Minibinder variants against an Actinomycetes STAS domain-containing protein

The binder covers a mostly helical surface of its target, a STAS domain-containing protein from Actinomycetes. This surface mixes hydrophobic side chains with serines and charged residues.

Target sequence, which may be one domain of the protein: MHVIVGTDRTRIVLSGEVDADLGPELQEATAEAEQRGLPIEVDAHHVTFMDSSGVAFLARLSIRSEHRVRLLRVPPTVRFLLEVTRIGELLDVVDDDDTAEPFEPVDSTTP

Starting design, a 70-residue minibinder with two helices: DNHNREDPTAENPPVLIEFFEDFYGMLQGDRRRLIRPLGYGKASPVEIRRVEIILDAIAKKIAEIKALLA

In silico complex, binder last:
């Protein structure tokens, strides 16, 4: 899990299994994003599993953020959880690959 | 019809209940932290209200899923 702070937004990149073992890291990411006060994006492209801890994290961000949290590249397992919990209604879910541009200077020449 | 079901992603109500009860418990903990400034921050009334709305929605969802088990 990574937190990337840009000039105009904070991006939280989740990967792998998002469960209770990530609790301290998720809490730290939430606190950092809250301290920055910028719009928050959560990139879920590489998430393979999410439990109630992960959904609670997304809800927590929505509760504390002054801006609607954008959730990017939602895999099927996360999408199902958002639909069942209705937490997707608290987020801006970006599913139509109006994908956010890369936040870092990565080699965009390699797909 | 004459297809084998090959998408086993169908929800299991007992698994969903356990999921939502865990979710509810975690957000109750968050609500307690927002009310008590143990975490160095003070929550606004808006943040506390948002948590309470979500908790109510979860409790309602649990009841709905339990009705499906009956």
């Amino acid at each position: 899990m990574h937190v990337i702070v840009g000039t105009d937004r904070t991006r939280i990149v989740l990967s792998g299994e998002v469960d209770a073992d990530l609790g301290p890291e998720l809490q730290e990411a939430t606190a950092e994003a809250e301290q920055r006060g910028l719009p928050i994006e959560v990139d879920a492209h590489h998430v393979t599993f999410m439990d109630s801890s992960g959904v609670a994290f997304l809800a927590r961000l929505s509760i504390r953020s002054e801006h609607r949290v954008r959730l990017l590249r939602v895999p099927p397992t996360v999408r199902f959880l958002l639909e069942v919990t209705r937490i997707g209604e608290l987020l801006d879910v970006v599913d139509d690959d109006d994908t956010a541009e890369p936040f870092e200077p990565v080699d965009s020449t390699t797909p | 019809d004459n297809h084998n079901r090959e998408d086993p992603t169908a929800e299991n109500p007992p698994v969903l209940i356990e999921f939502f009860e865990d979710f509810y418990g975690m957000l109750q903990g968050d609500r307690r932290r927002l009310i008590r400034p143990l975490g160095y921050g003070k929550a606004s009334p808006v943040e506390i209200r948002r948590v309470e709305i979500i908790l109510d929605a979860i409790a309602k969802k649990i009841a709905e899923i339990k009705a499906l088990l009956a």

All structures and effects on binding here are computed, not measured. Each variant is made from the best design so far, called the reference, and its edits carry forward only if it becomes the new reference. Edits are always on the binder, and target residues are marked as such.

1. I53F puts an aromatic ring on helix 2, where the isoleucine has no steady target contact. With I53F included, the binder is predicted to track the reference closely. F53 lies against target R86 and E89, while binder R50 reaches target L90 and binder I54 reaches target I87. The added contacts bring no clear benefit, and the starting design remains the reference.

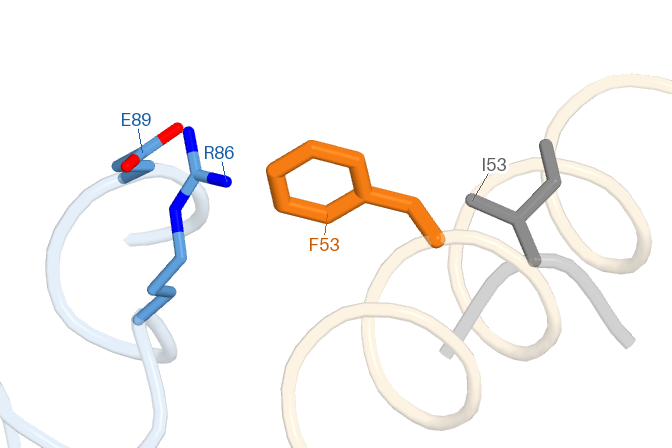
I53F beside target R86 and E89, with the old side chain gray, the new one orange and target residues blue. These views use one predicted model apiece and draw its polar contacts as dashes; the description keeps to bonds found in a majority of the models.

2. E47D and I54V shorten two helix 2 side chains. E47 rests on target I63 and R64, and I54 on target I63 and L90. Honestly, this mutant looks like a step backward in the prediction. It cannot be placed reliably on the target, so its contacts are unknown. Valine may be too short to fill the hydrophobic site.

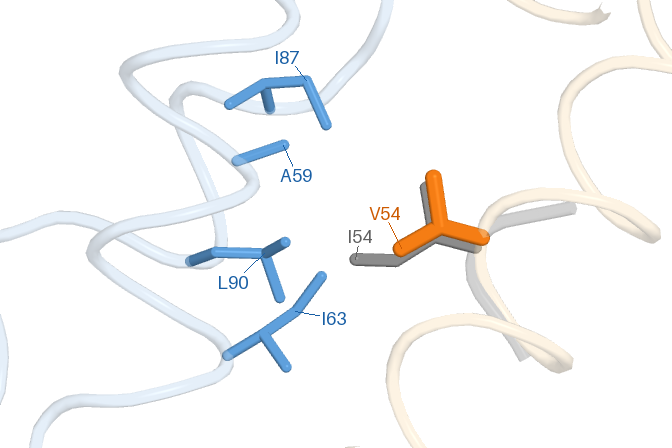
I54V near target A59, I63, I87 and L90, with the variant laid onto the earlier design's pose.

3. D30G removes a helix 1 side chain that forms a salt bridge with target R60, and I54V trims the residue against target I63 and L90. Predicted affinity decreases relative to the reference, and the binding arrangement is uncertain. The recurring valine is a suspect, but glycine also removes a charge and may loosen the helix.

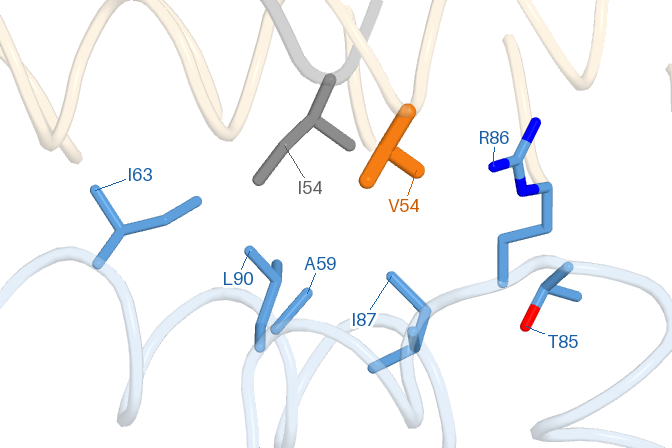
I54V among target A59, I63, T85, R86, I87 and L90.

4. I54L changes the branching of the side chain facing target I63 and L90, and K61H replaces a helix 2 lysine that grazes target V84. In the computed ranking, the pair underperforms the reference. No dependable structure of the complex emerges. Position 54 may need isoleucine's shape as well as its hydrophobicity, although K61H could contribute.

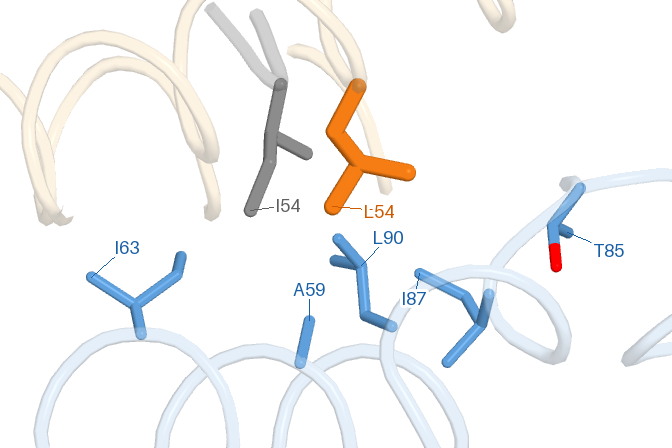
I54L with target A59, I63, T85, I87 and L90.

5. P37E replaces a helix 1 proline that has no steady target contact. As a result of P37E, a large amount of predicted affinity is gained, and this variant becomes the reference. E37 forms a salt bridge with target R64, which also gains a hydrogen bond to the backbone of binder K42. Charge pairing probably helps, and removing proline may steady the helix.

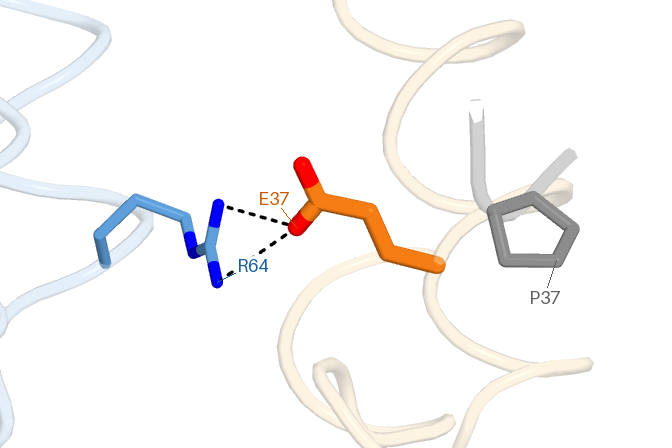
P37E next to target R64.

6. D30R reverses the charge of the aspartate paired with target R60. As long as D30R is included, the binder is expected to fall far below the reference. Its placement is unresolved, but repulsion and crowding between two arginines offer a likely explanation.

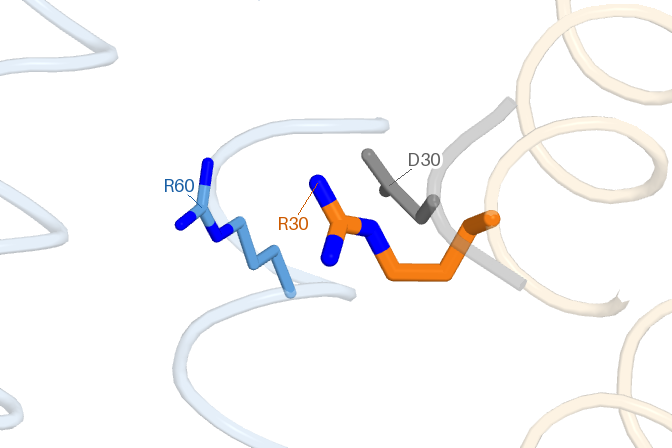
D30R next to target R60.

7. F23L shrinks a helix 1 side chain that covers target V55, A56, A59, T85 and I87. The F23L mutant looks like a wash in the prediction. L23 keeps only target V55 and A56, and binder F19 leaves target T85. Meanwhile, binder R50 meets target L90 and binder A57 meets target T85 and R86, so closer packing by helix 2 may offset the losses.

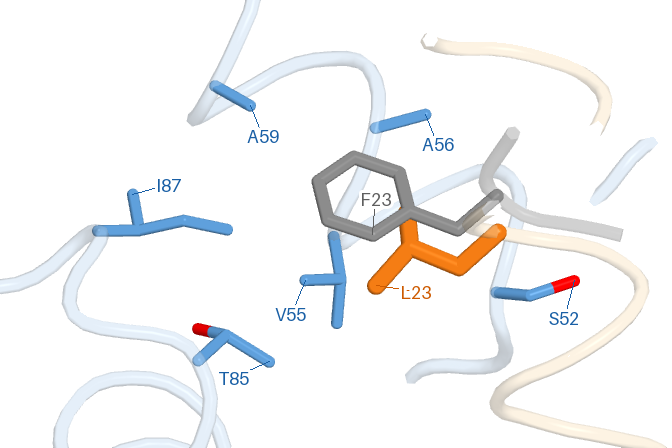
F23L among target S52, V55, A56, A59, T85 and I87.

8. T9F enlarges a loop residue on target F80, E37Q neutralizes a partner of target R64, and A43D adds an acid to a loop that brushes the same arginine. Modelled affinity is lower than the reference's. F9 touches target F80 and L81, but Q37 only skims target R64 and D43 has no steady contact. Binder L34, K42 and E47 also lose contacts with that arginine, and binder R33 approaches the like-charged target R60. The weaker hold on target R64 plausibly outweighs the extra loop packing.

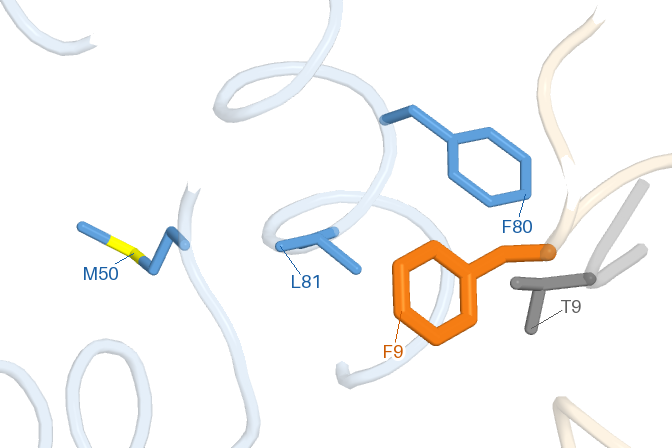
T9F near target M50, F80 and L81.

9. L27D, E47Q and I54T span both helices. L27 sits on target A59, E47 pairs with target R64, and I54 contacts target I63 and L90. This set ranks far below the reference in the calculation and yields no trustworthy complex. Burying polar groups at two hydrophobic contacts is probably costly, though no edit is isolated.

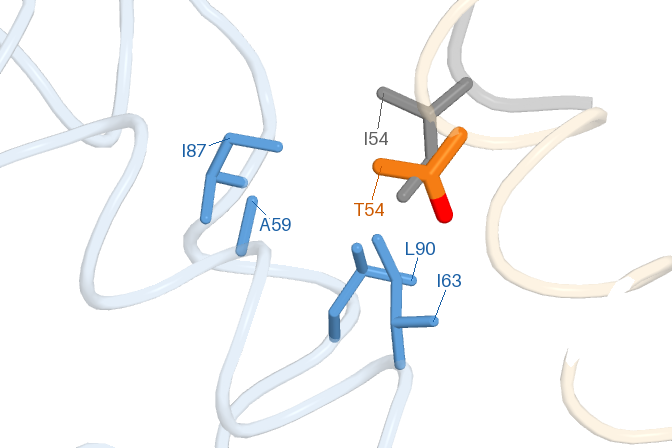
I54T near target A59, I63, I87 and L90, with the variant superimposed on the earlier design's pose.

10. F19Y adds a hydroxyl to the helix 1 ring nestled among target D51, S52, V55, L81 and T85. R50E replaces a helix 2 arginine that leans on target I63 and hydrogen bonds to its backbone. As a result, much predicted affinity is lost, and the new contacts cannot be assigned. The hydroxyl may not fit, and glutamate cannot donate the arginine's hydrogen bond.

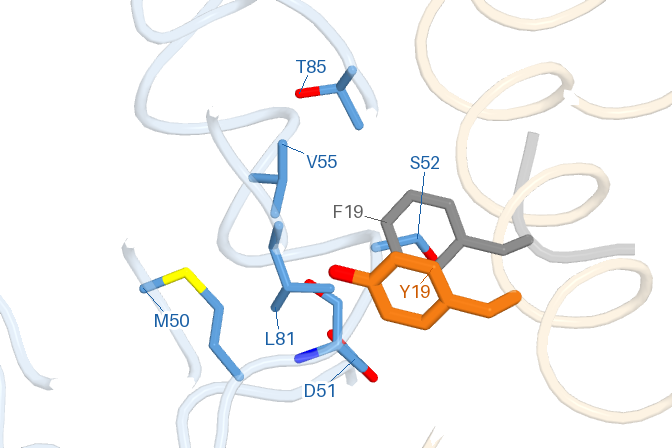
F19Y among target M50, D51, S52, V55, L81 and T85.

11. D22E, L27F and R33A all lie on helix 1. D22 hydrogen bonds to target S52, L27 touches target A59, and R33 hydrogen bonds to target Q27. With these edits included, the binder is predicted to underperform the reference by a wide margin. E22 keeps its bond, A33 loses contact, and F27 covers target A56 and A59. Binder F23 shifts from target A59 to target S52, and binder K42 loses its bond to target R64. The new ring may crowd its neighbours, or the missing arginine may matter.

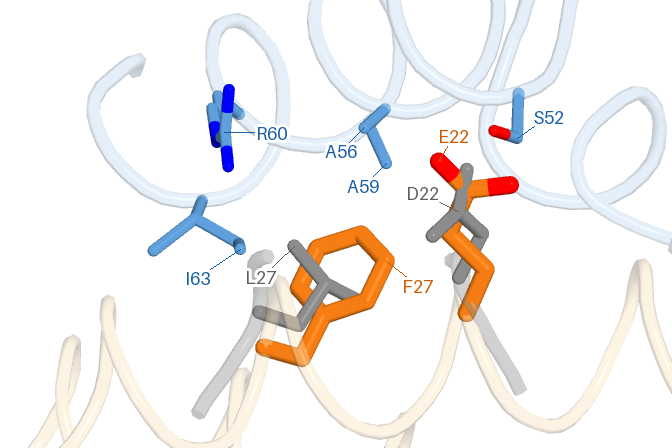
L27F and D22E with target S52, A56, A59, R60 and I63.

12. M26T shortens a helix 1 residue lying across target S52, S53 and A56. D30Y replaces the partner of target R60, and V51I enlarges a helix 2 contact with target I63. Frankly, the modelled mutant looks like a step backward. T26 keeps only target A56, while I51 stays on target I63. Y30 spreads over target R60, I63 and R64 and hydrogen bonds to the last. Binder L27 gains target A56, and binder F23 loses target A59. These mixed changes do not single out a cause.

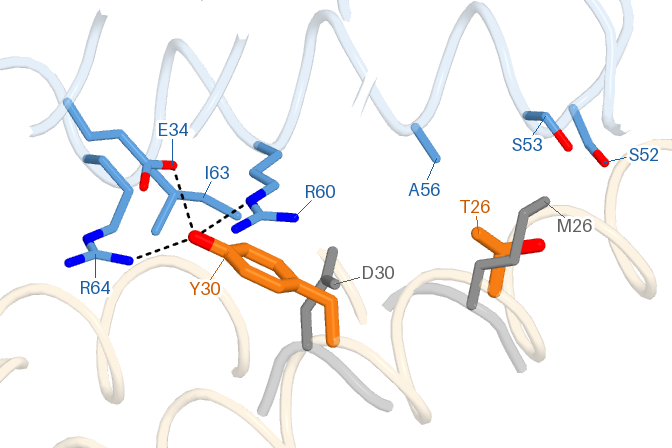
D30Y and M26T with target S52, S53, A56, R60, I63 and R64.

13. F20L and F23L remove two rings from helix 1, and I53F adds one to helix 2. F20 contacts target V84 and T85, F23 covers target V55, A56, A59, T85 and I87, and I53 has no steady partner. Predicted affinity increases, and this variant becomes the reference. L20 only grazes its old partners, L23 retains target V55, A56 and T85, and binder F19 leaves target T85. F53 meets target R86, E89 and L90, while binder R50, A57 and I58 gain target L90, R86 and T85, respectively. A slimmer helix 1 may let helix 2 settle closer. F23L and I53F are each neutral alone on earlier references and F20L is not tested alone, so the credit goes to the set.

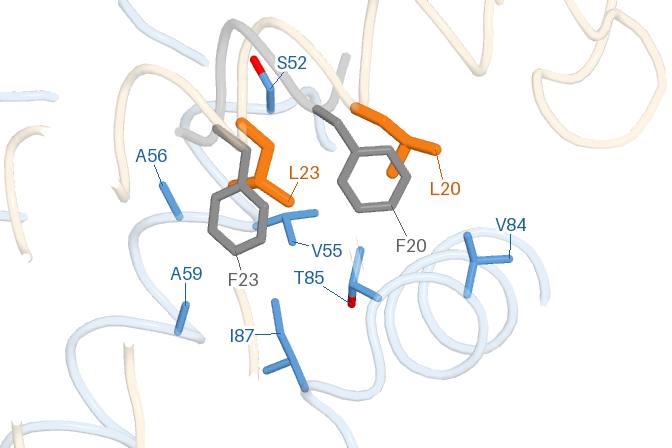
F23L and F20L with target V55, A56, A59, V84, T85 and I87.

14. A10L enlarges a loop residue on target F80, E47R reverses a charge paired with target R64, and F53L removes the ring against target R86, E89 and L90. The set's computed standing is below the reference. L10 stays on target F80, but L53 loses contact. R47 finds a salt bridge with target E66 and bonds to the backbone of target R64, yet sits near that arginine's charge. Binder L34 and K42 let go of target R64, and binder R33 nears target R60. Repulsion and lost packing may both contribute.

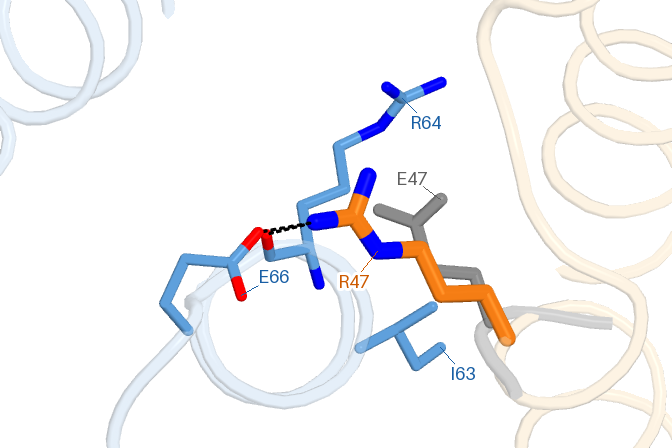
E47R beside target I63, R64 and E66.

15. D1S and D7P remove two acids from the N-terminal loop, neither in steady contact with the target. As a result, predicted affinity is gained, and this variant becomes the reference. S1 hydrogen bonds to target E17, and P7 brushes target F49. Binder R5 now forms salt bridges with target E17 and D19 and rests on target F49, while binder L23 leaves target T85. A less negative, perhaps stiffer loop probably approaches this acidic patch more easily.

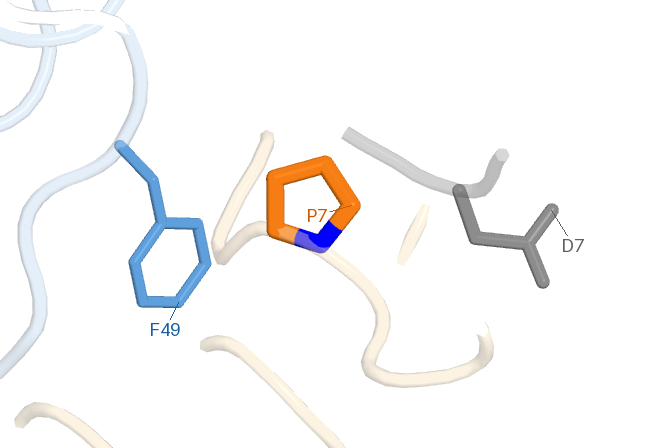
D7P near target F49, with the old binder laid onto the new pose.

16. E6P replaces a loop residue that skims target F49, E47M removes a charge paired with target R64, and I58V shortens a helix 2 contact with target T85. With all three included, the binder is expected to stay level with the reference. P6 has no steady contact, M47 still lies on target I63 and R64, and V58 keeps target T85. Binder R5 gains a salt bridge with target D51, and binder L23 regains target T85. These may balance the lost contacts of binder L34 and K42 with target R64, and of binder R50 with target L90.

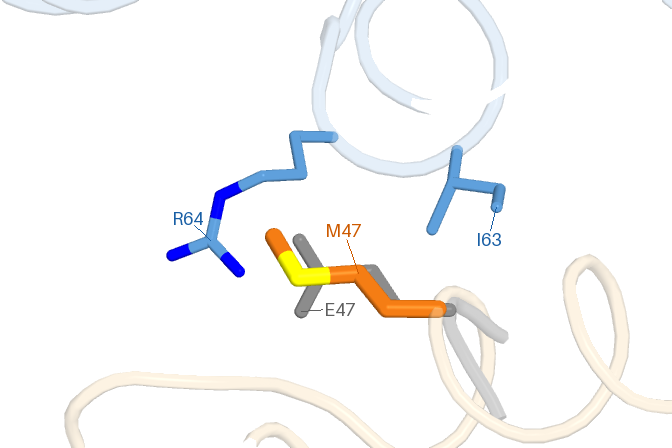
E47M beside target I63 and R64.

17. S1F replaces the terminal serine that hydrogen bonds to target E17. The S1F mutant looks like a setback in the prediction. F1 finds no steady partner, so the likely cost is trading a polar contact for an exposed hydrophobic ring.

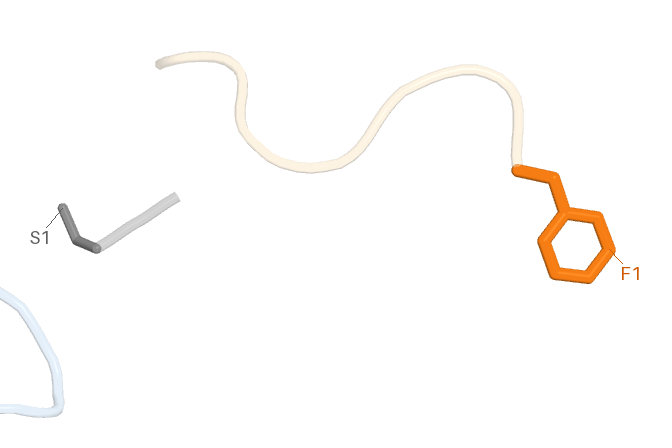
S1F with the old binder laid onto the new pose and no target residue close enough to draw.

18. E47D shortens the acid that touches target I63 and pairs with target R64. Computed affinity matches the reference. D47 gives up target I63 but keeps the salt bridge, so the extra length appears dispensable. This points toward I54V as the liability in variant 2, although the reference differs.

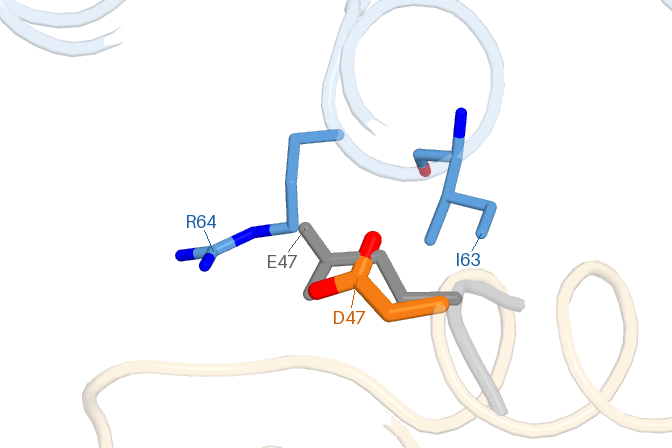
E47D beside target I63 and R64.

19. M26S shrinks the residue across target S52, S53 and A56, and L27K puts a charge on the residue touching target A59. The pair ranks about even with the reference in the calculation. S26 barely reaches target A56, while K27 lies along target A56 and A59 and bonds to the former's backbone. Binder H3, P7 and F19 gain packing with target E17, F49 and T85, respectively. These contacts may compensate as binder D30 loses its salt bridge with target R60 and binder R50 leaves target L90.

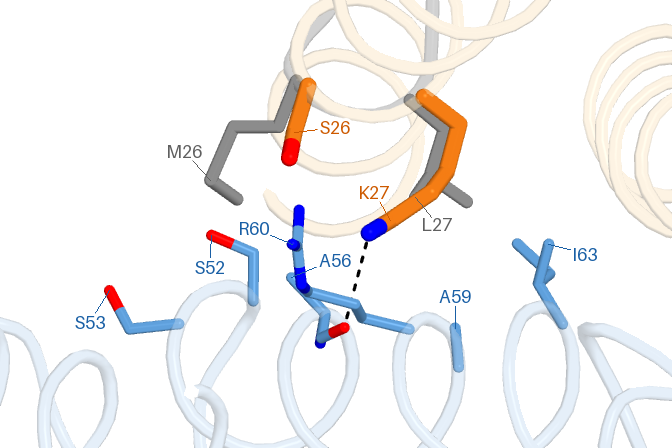
L27K and M26S with target S52, S53, A56, A59, R60 and I63.

The best design overall is variant 15, which carries D1S, D7P, F20L, F23L, P37E and I53F. It is predicted to bind far better than the start, and its interface is modelled with confidence.

Final sequence: SNHNREPPTAENPPVLIEFLEDLYGMLQGDRRRLIRELGYGKASPVEIRRVEFILDAIAKKIAEIKALLA

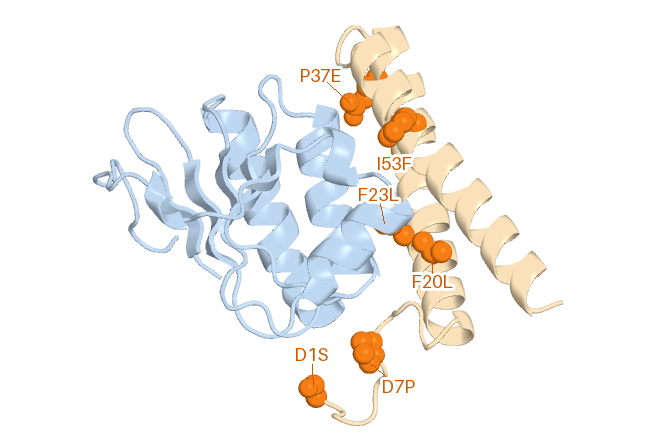
The whole final complex, with the target pale blue, the binder pale orange and side chains that differ from the start as orange spheres.

The predictions favor a hydrophobic centre shared between the binder's helices. On helix 1, F19 and L23 cover the area around target V55, with leucine alongside at position 20. On helix 2, I54 fits against target I63, I87 and L90, an aromatic F53 lies on target R86, E89 and L90, and R50 donates hydrogen bonds to the target backbone.

Around that centre, they favor complementary charge. The clearest single gain is glutamate at binder position 37, facing target R64. A less acidic N-terminal loop, with S1 and R5, suits target E17 and D19. Binder position 47 is more tolerant, accepting aspartate or, alongside other edits, methionine.

The predictions disfavor arginine at binder position 30, opposite target R60, and phenylalanine at position 1. Replacing I54 or R50, or placing tyrosine at 19, aspartate or phenylalanine at 27, or arginine at 47, also looks risky for the binder, though that evidence comes only from combined edits.